# A two-helix minibinder on a SigE family sigma factor

Let's begin with the surface the binder covers. It belongs to a SigE family RNA polymerase sigma factor from an Actinomycetota bacterium, and it is built from several helices and a stretch of loop. Greasy and aromatic side chains share the space with arginines, so the binder has both nonpolar surface and charge to deal with.

The target sequence, possibly a single domain of the protein, is: MPRRGRVESAKVGPSGRVPLGIADGSDPFTEFTLEHRASLVRLAYVITGDAYLAEDLVQGTLIKAYRFWDRVSAADSPRAYVRQILVREHLSWRRRMSSREVVHPEPTILVPPLVTQLPDHSAREEAWHLLATLPPKQRTVLALRYFDDLSDEDIATTMGVSAVTVRTNASRGLATLRARLQQTKDYI

Our starting binder, 67 residues long, is: MEEEYRRKLEKVYKLYREMEKKYKKLKKKGVKGADEIYIIALLKTFYMLVNIDFKYLEKKKKEKKKK

Predicted complex (target, then binder):
Amino acid sequence: MPRRGRVESAKVGPSGRVPLGIADGSDPFTEFTLEHRASLVRLAYVITGDAYLAEDLVQGTLIKAYRFWDRVSAADSPRAYVRQILVREHLSWRRRMSSREVVHPEPTILVPPLVTQLPDHSAREEAWHLLATLPPKQRTVLALRYFDDLSDEDIATTMGVSAVTVRTNASRGLATLRARLQQTKDYI
Amino acid sequence: MEEEYRRKLEKVYKLYREMEKKYKKLKKKGVKGADEIYIIALLKTFYMLVNIDFKYLEKKKKEKKKK
């Protein structure tokens, strides 16, 4: 009766992380990750509202990008393709979770201890406070439009919705932020 | 490295304070779109701060590994 040999742990595909200090000429996925991981984490942080969730989201995104690397690398923009994976994973994740909107008033993991000692750290708190009031789709639209400078059509493709839906969510999101801004600024 | 981080933050905070002052003046004059312009600028300022924070944290991790 044939038996499988011992399991070789080294045959498991990469986790999507590569130790720094690897010589130039690494495989293309490693180079992609080194170049783009930071921007993906920043986007994930803004749309999830939580540094731990953002890292989880990016990790899962990069695992999918690795598994489907032939498709990603053949796309007109591998970065845009992976951004789409990230955004759709986030929105799908939110549909499966009830009201687990994890919007922390203080995103402690991304605020180094040094920052709390600086004068006028309120810009982070103000921006975060405003973004925390938005439903996930509205926050995602505003992040893609103003952080990644995507057109409404590209946002629609990224999110898997119509351009009309993008414009509606942007309009409602901005209106909510305007109302919230007046409450905050009037009392400061 | 911590001094460079503080300097980058202070530059962004100075720009933010100037923007906030301009917003208050535009709001008093009743300029249409003042709120939206300020919100967009605040969002972009926030993203700049996030970028600076992430770069600082990455450098701190690398320094720890070298030690």

The binder's first helix runs past the target's Leu114, Leu118 and Asp120. Its second stretches from the target's Arg178, across Tyr146 and Phe147, to Arg42 and Leu110. In each round a script makes one or more replacements in the running best, and we compare the two. All the structures and changes in binding we discuss come from computation, with nothing measured at the bench.

## The centre and its polar rim

Round 1 makes the replacement I40S, and the design ranks worse. The binder's Ile40, on the second helix, rests against the target's Tyr146. Serine still reaches that ring, but a small polar side chain probably covers it less well. The binder's Lys44 also loses its hydrogen bond to the backbone of that tyrosine.

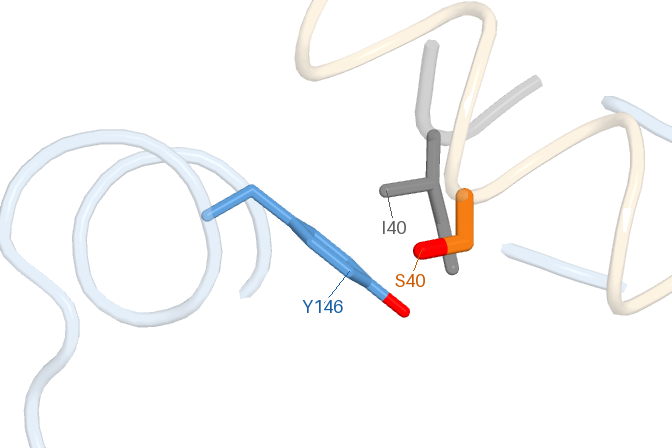
I40S beside the target's Tyr146, with the old side chain gray, the new one orange and target residues blue. Here and below, any dashes link polar atoms that lie close in one sampled model; a bond that most other predictions lack is treated as absent in the text.

Round 2 brings R17K/E20Y, and the ranking holds level. On the binder's first helix, Arg17 has a salt bridge to the target's Asp120, which lysine only grazes. Binder Glu20 pairs with the target's Lys185, and tyrosine keeps the contact without the charge. These bridges may be worth little, or the replacements may offset each other. Neither is kept.

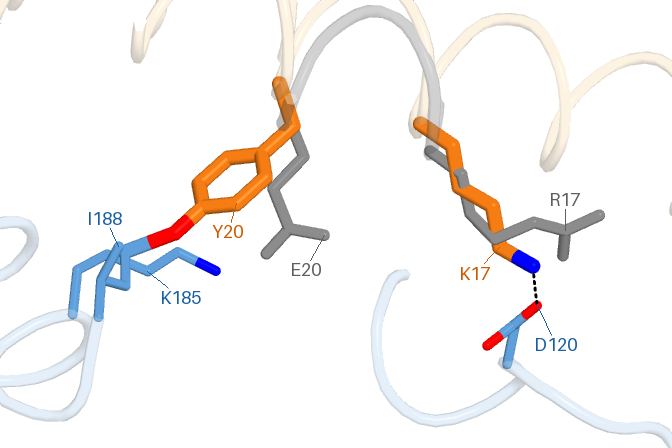
R17K/E20Y with the target's Asp120, Lys185 and Ile188.

In round 3, L43I is expected to help, and it enters the running best. Leucine at this central binder position touches the target's Leu131 and Phe147, while isoleucine, branching closer to the backbone, meets Tyr146 and Leu177. The binder's Tyr47 gains contact with target Ala143 and Tyr146, though binder Lys44 gives up its polar bonds. The benefit plausibly lies in how the whole cluster settles.

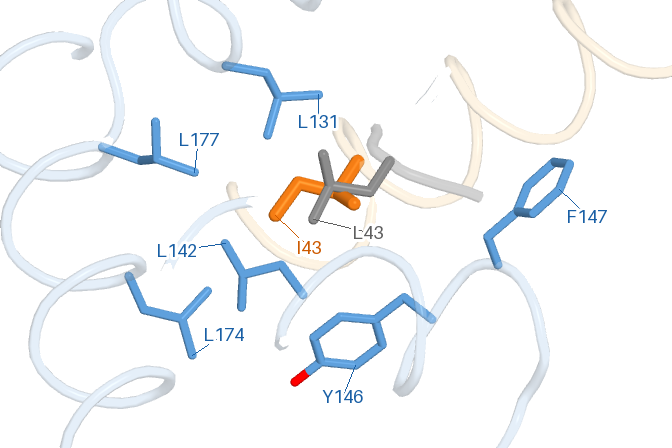
L43I among the target's Leu131, Tyr146, Phe147 and Leu177.

## The end beside the target's loop

Round 4 tries F54R, which ranks far worse. The binder's Phe54, late in the second helix, nestles among the target's Val41, Arg42, Tyr45 and Leu110. Arginine retains only Val41. We can infer that this site wants a broad nonpolar ring, and that a positive charge sits badly near the target's own arginine.

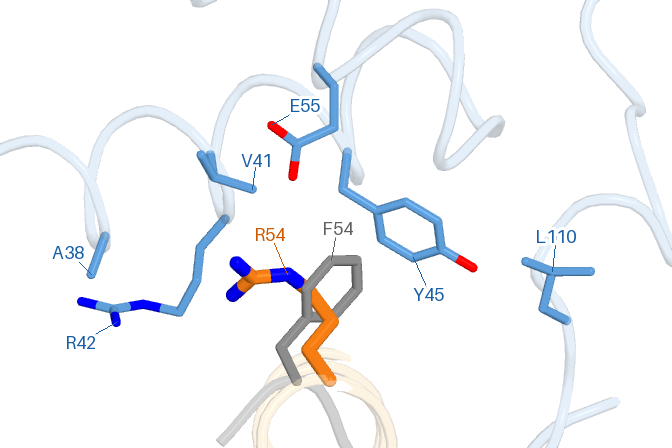
F54R with the target's Val41, Arg42, Tyr45 and Leu110.

For round 5 we have E2K/Y5N/E20L, expected to hurt a great deal. The binder's Tyr5 lies across the target's Pro112, Leu114 and Val115, and asparagine holds none of them. Binder position 2 loses a faint touch on target Leu114, and position 20 loses its bridge to target Lys185. Uncovering the greasy patch is a likely cost, though we cannot separate the replacements.

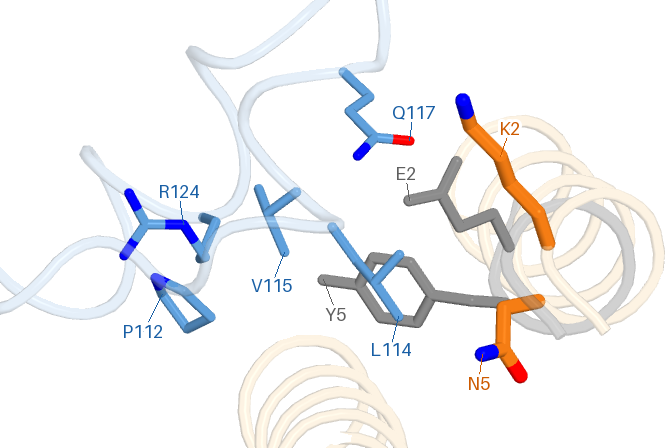
E2K and Y5N near the target's Pro112, Leu114 and Val115.

With Y13H/V50Y, round 6 ranks worse. The binder's Tyr13 touches the target's Asp120 and hydrogen-bonds to Arg124, whereas histidine meets Leu118 instead. At binder position 50, tyrosine adds the target's Arg42 and Phe147 to valine's partners, Tyr45 and Val46. But the binder's Phe54 loses target Tyr45, so the bigger side chain may be crowding its neighbour. Either replacement could be responsible.

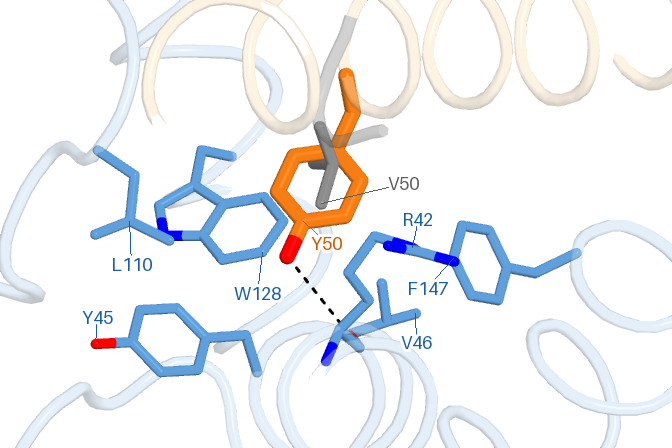
V50Y among the target's Arg42, Tyr45, Val46 and Phe147.

Round 7, N51Q/D53L/Y56K, is expected to hurt. Glutamine at binder position 51 preserves the hydrogen bond to the target's Arg42. Leucine at 53 reaches the target's Leu114 and Gln117 but cannot make aspartate's salt bridge to Arg124. Meanwhile binder positions 53, 56 and 57 all leave the target's Pro112. The missing bridge and the exposed proline are both reasonable suspects.

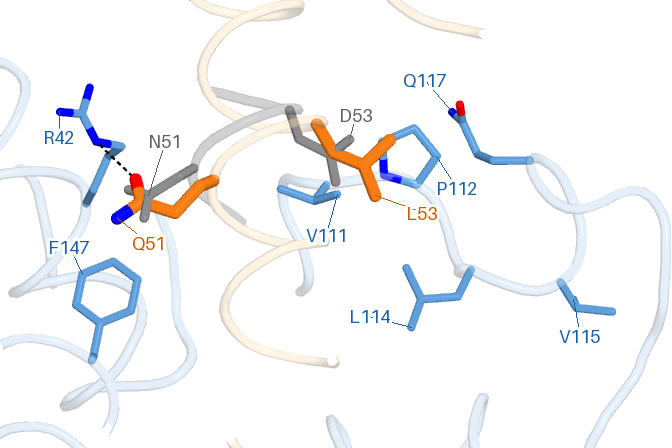
N51Q and D53L with the target's Arg42, Pro112, Leu114 and Gln117.

## The aromatic cluster and the Arg178 edge

Round 8 combines E20R/F46L/Y47F and ranks better, so all three go forward. Phenylalanine at binder position 47 keeps tyrosine's partners, the target's Val46, Leu131, Ala143, Tyr146 and Phe147. Shedding a hydroxyl may suit such nonpolar surroundings. Leucine at binder position 46 stays with target Arg124, Ala127 and Trp128 but releases Leu131. The binder's Arg20 trades the bridge to target Lys185 for a brush with Asp186 and Ile188. The credit belongs to the set.

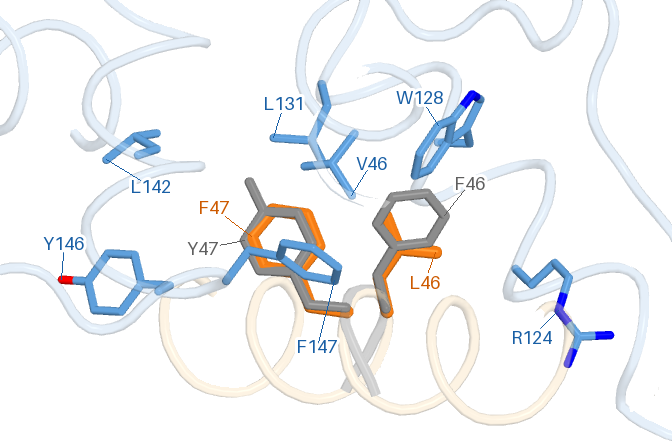
F46L and Y47F with the target's Val46, Trp128, Leu131, Tyr146 and Phe147.

D35L, in round 9, leaves the ranking about where it is. The binder's Asp35, early in the second helix, touches the target's Arg178 and hydrogen-bonds to Gln182. Leucine gives up the bond but lies against both residues and Leu181 as well. That looks like an even exchange, and the running best keeps aspartate.

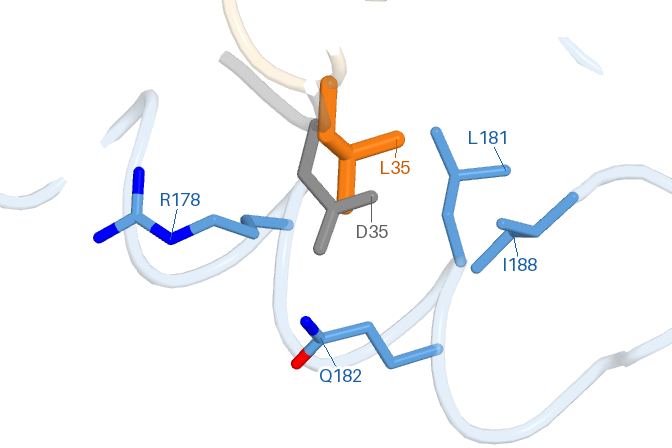
D35L beside the target's Arg178, Leu181 and Gln182.

## Around the target's Arg124 and Gln182

Round 10 pairs Y13H/Y23T, and the result ranks worse. The binder's Tyr13 spans the target's Leu118 and Asp120 and hydrogen-bonds to Arg124, while histidine keeps only Asp120. Further along the first helix, threonine loses the contact that binder Tyr23 makes with target Leu181. Both new side chains are shorter, and lost reach could matter at either site.

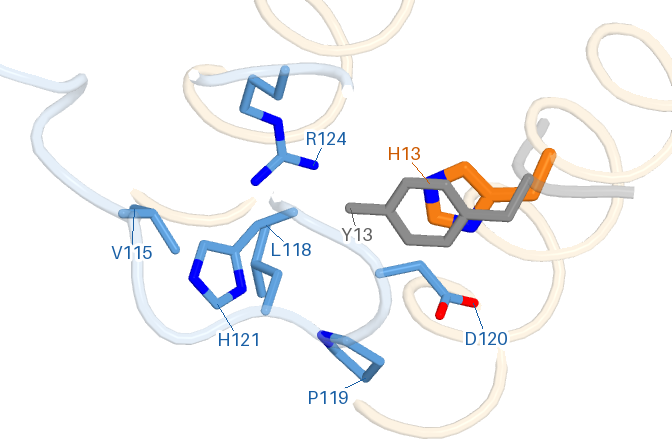
Y13H with the target's Leu118, Asp120 and Arg124.

Round 11 makes Y13L alone, and it is expected to hurt. Leucine just skims the target's Asp120, losing both Leu118 and the hydrogen bond to Arg124. Here we can assign the cost to one binder position. Being hydrophobic is evidently not enough, and tyrosine's long, flat, polar-tipped shape seems the better match.

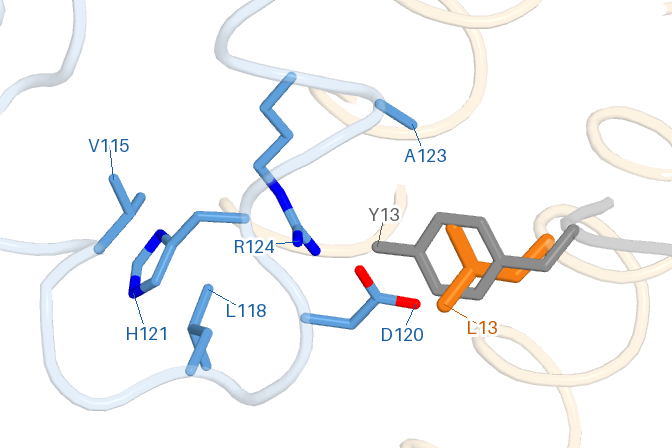
Y13L near the target's Leu118, Asp120, His121 and Arg124.

In round 12, D35Q/D53V ranks far worse. Glutamine at binder position 35 preserves the contact with target Arg178 and the hydrogen bond to Gln182. Valine at 53 still touches the target's Pro112, but the bridge to Arg124 is gone, and the binder's Tyr5 slips off target Leu114 and Val115. Since position 35 accepts leucine, suspicion falls on 53, where valine is also a poor helix former. That remains an inference.

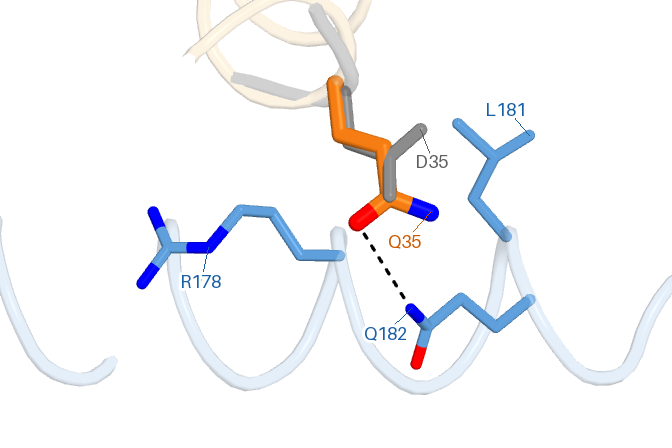
D35Q with the target's Arg178, Leu181 and Gln182.

Round 13 introduces E36H/L49E, which is expected to help and becomes the running best. The binder's Leu49 simply leans on the target's Arg124, and glutamate keeps that contact while adding a salt bridge. At binder position 36, histidine swaps glutamate's bridge to target Arg178 for a hydrogen bond. A second acid beside Arg124 is an appealing explanation, but neither replacement is tested alone.

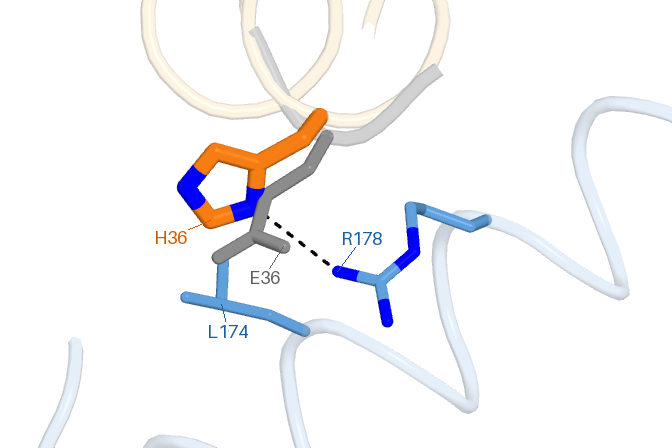
E36H near the target's Leu174 and Arg178.

Y13L/I37V, in round 14, is expected to hurt badly. The binder's Tyr13 now lies against the target's Leu118, Asp120, His121 and Arg124, and leucine keeps all but Asp120. Binder position 37 has no lasting target contact with either side chain. Elsewhere, the binder's His36 loses its bond to target Arg178, and the central contacts thin. The direction agrees with round 11, but the local changes hardly explain the size.

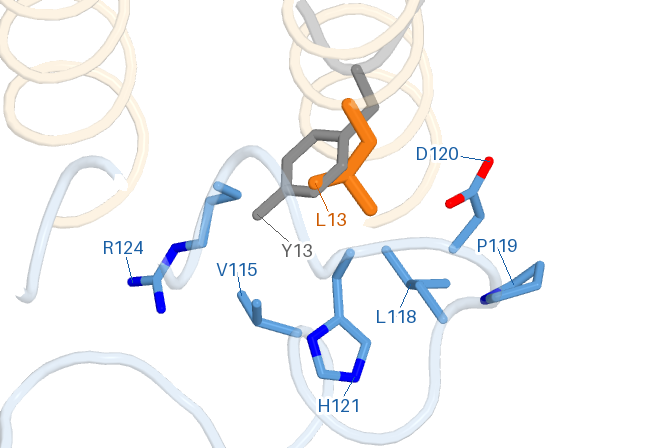
Y13L with the target's Leu118, Asp120, His121 and Arg124.

## From the outer patches to the centre

Round 15 makes E2Y/D35S/F54W, with no real change in rank. Tryptophan at binder position 54 retains all of phenylalanine's partners and adds the target's Ala51, consistent with a site that welcomes a ring. Tyrosine at binder position 2 touches target Leu114 as glutamate does, and serine at 35 drops the bond to target Gln182. Gains and losses could be cancelling, and nothing is carried forward.

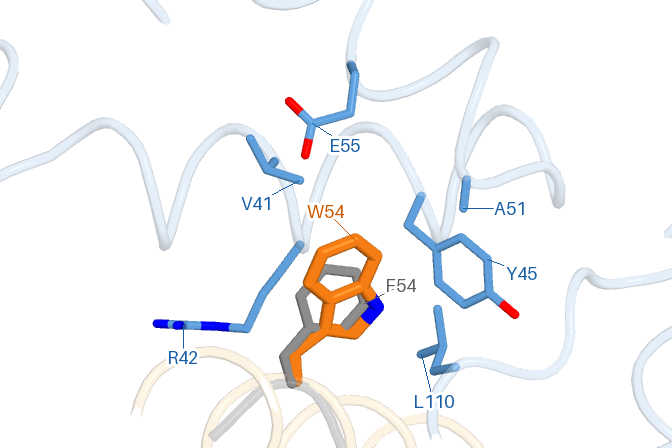
F54W among the target's Val41, Arg42, Tyr45, Ala51 and Leu110.

Round 16 takes Y13N/Y16F/K27F, and the design ranks worse. Asparagine at binder position 13 hydrogen-bonds to the target's Arg124 but gives up tyrosine's broad contact. The binder's Phe16 keeps target Ala123 and loses Arg124, and binder Asp53 loses its bridge to that arginine. Binder Phe27 does pick up target Ile188. With the usual caution about combined replacements, a hydrogen bond seems no substitute for the ring at 13.

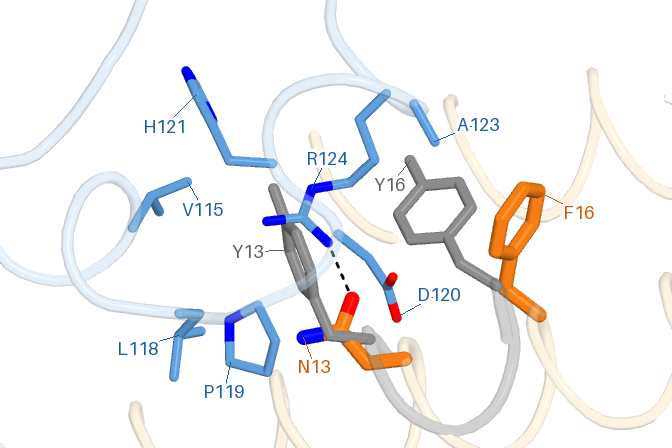
Y13N and Y16F with the target's Leu118, Asp120, Ala123 and Arg124.

Y5R/R20E/I40L, in round 17, ranks much worse. Arginine at binder position 5 abandons the target's Pro112 and Leu114 and only grazes Thr116. Glutamate at 20 loses arginine's contact with target Tyr187. Leucine at 40 keeps the target's Tyr146 and adds Leu174, although binder Ile43 comes away from Tyr146. As in round 5, a large predicted loss accompanies removal of the binder's Tyr5, without proving it the cause.

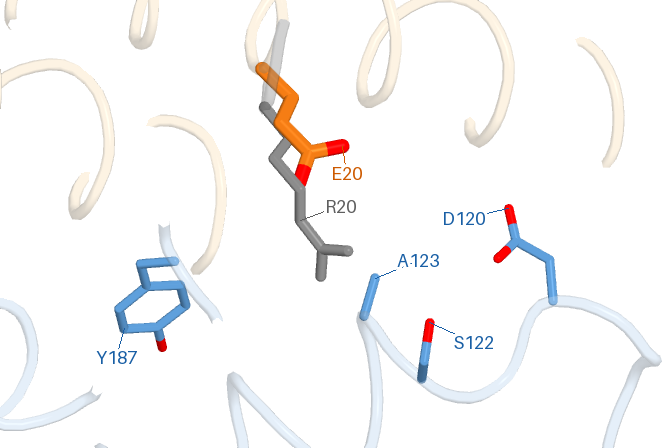
R20E near the target's Asp120, Ala123 and Tyr187.

Round 18 tries L42M/I43L, which is expected to make little difference, so the running best stands. Methionine at binder position 42 keeps the target's Ala127 and extends to Leu130. Leucine at 43 now meets the target's Tyr146 and Leu177, just as isoleucine does. Perhaps round 3's advantage depends on the neighbouring side chains, or perhaps methionine makes up a loss.

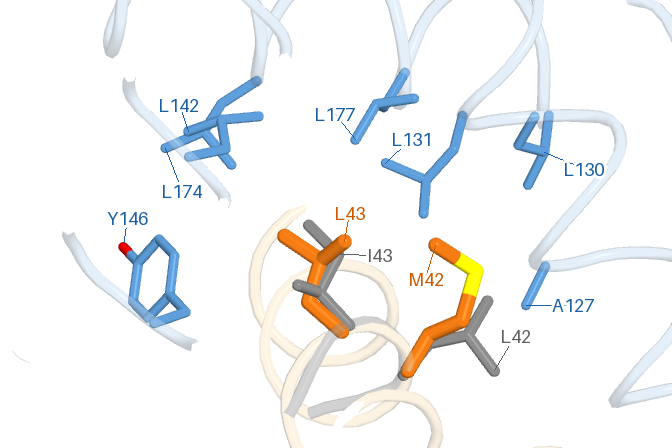
L42M/I43L with the target's Ala127, Leu130, Tyr146 and Leu177.

## The whole interface

The best design overall comes from round 13 and carries E20R/E36H/L43I/F46L/Y47F/L49E. It ranks far better than the start, and its interface is predicted with confidence.

Its sequence is: MEEEYRRKLEKVYKLYREMRKKYKKLKKKGVKGADHIYIIALIKTLFMEVNIDFKYLEKKKKEKKKK

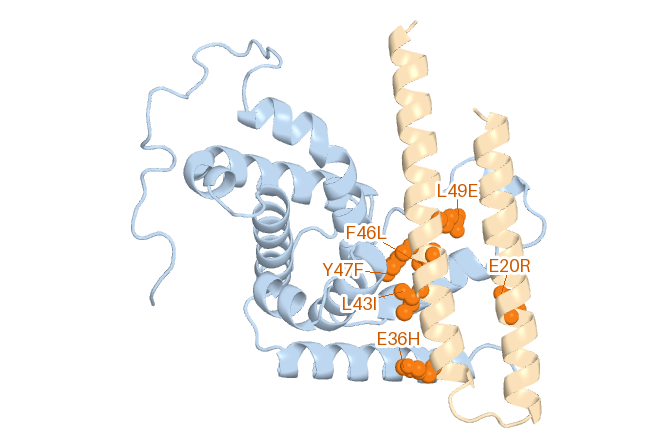
The final complex, with the target pale blue, the binder pale orange and side chains that differ from the start shown as orange spheres.

So what does this target want? In the centre, the predictions favor nonpolar binder side chains around the target's Tyr146 and Phe147: isoleucine at 40 and 43, with Leu46, Phe47 and a compact Val50 in the best design. At binder position 54 they favor an aromatic ring against the target's Val41, Arg42, Tyr45 and Leu110.

Around the target's Arg124, they favor tyrosine at binder position 13 and acids at 49 and 53. On the target's Pro112 and Leu114, they favor the binder's Tyr5. The evidence for positions 13, 40, 43 and 54 includes single replacements, while the rest relies on combinations. Binder position 35, at the rim, appears more forgiving.

The predictions argue against serine at binder position 40, arginine at 54, smaller residues at 13 and, less directly, polar substitutes for Tyr5 or greasy ones for Asp53. They favor a binder that covers the target's nonpolar patches with well-fitting side chains and meets its Arg124 with negative charge.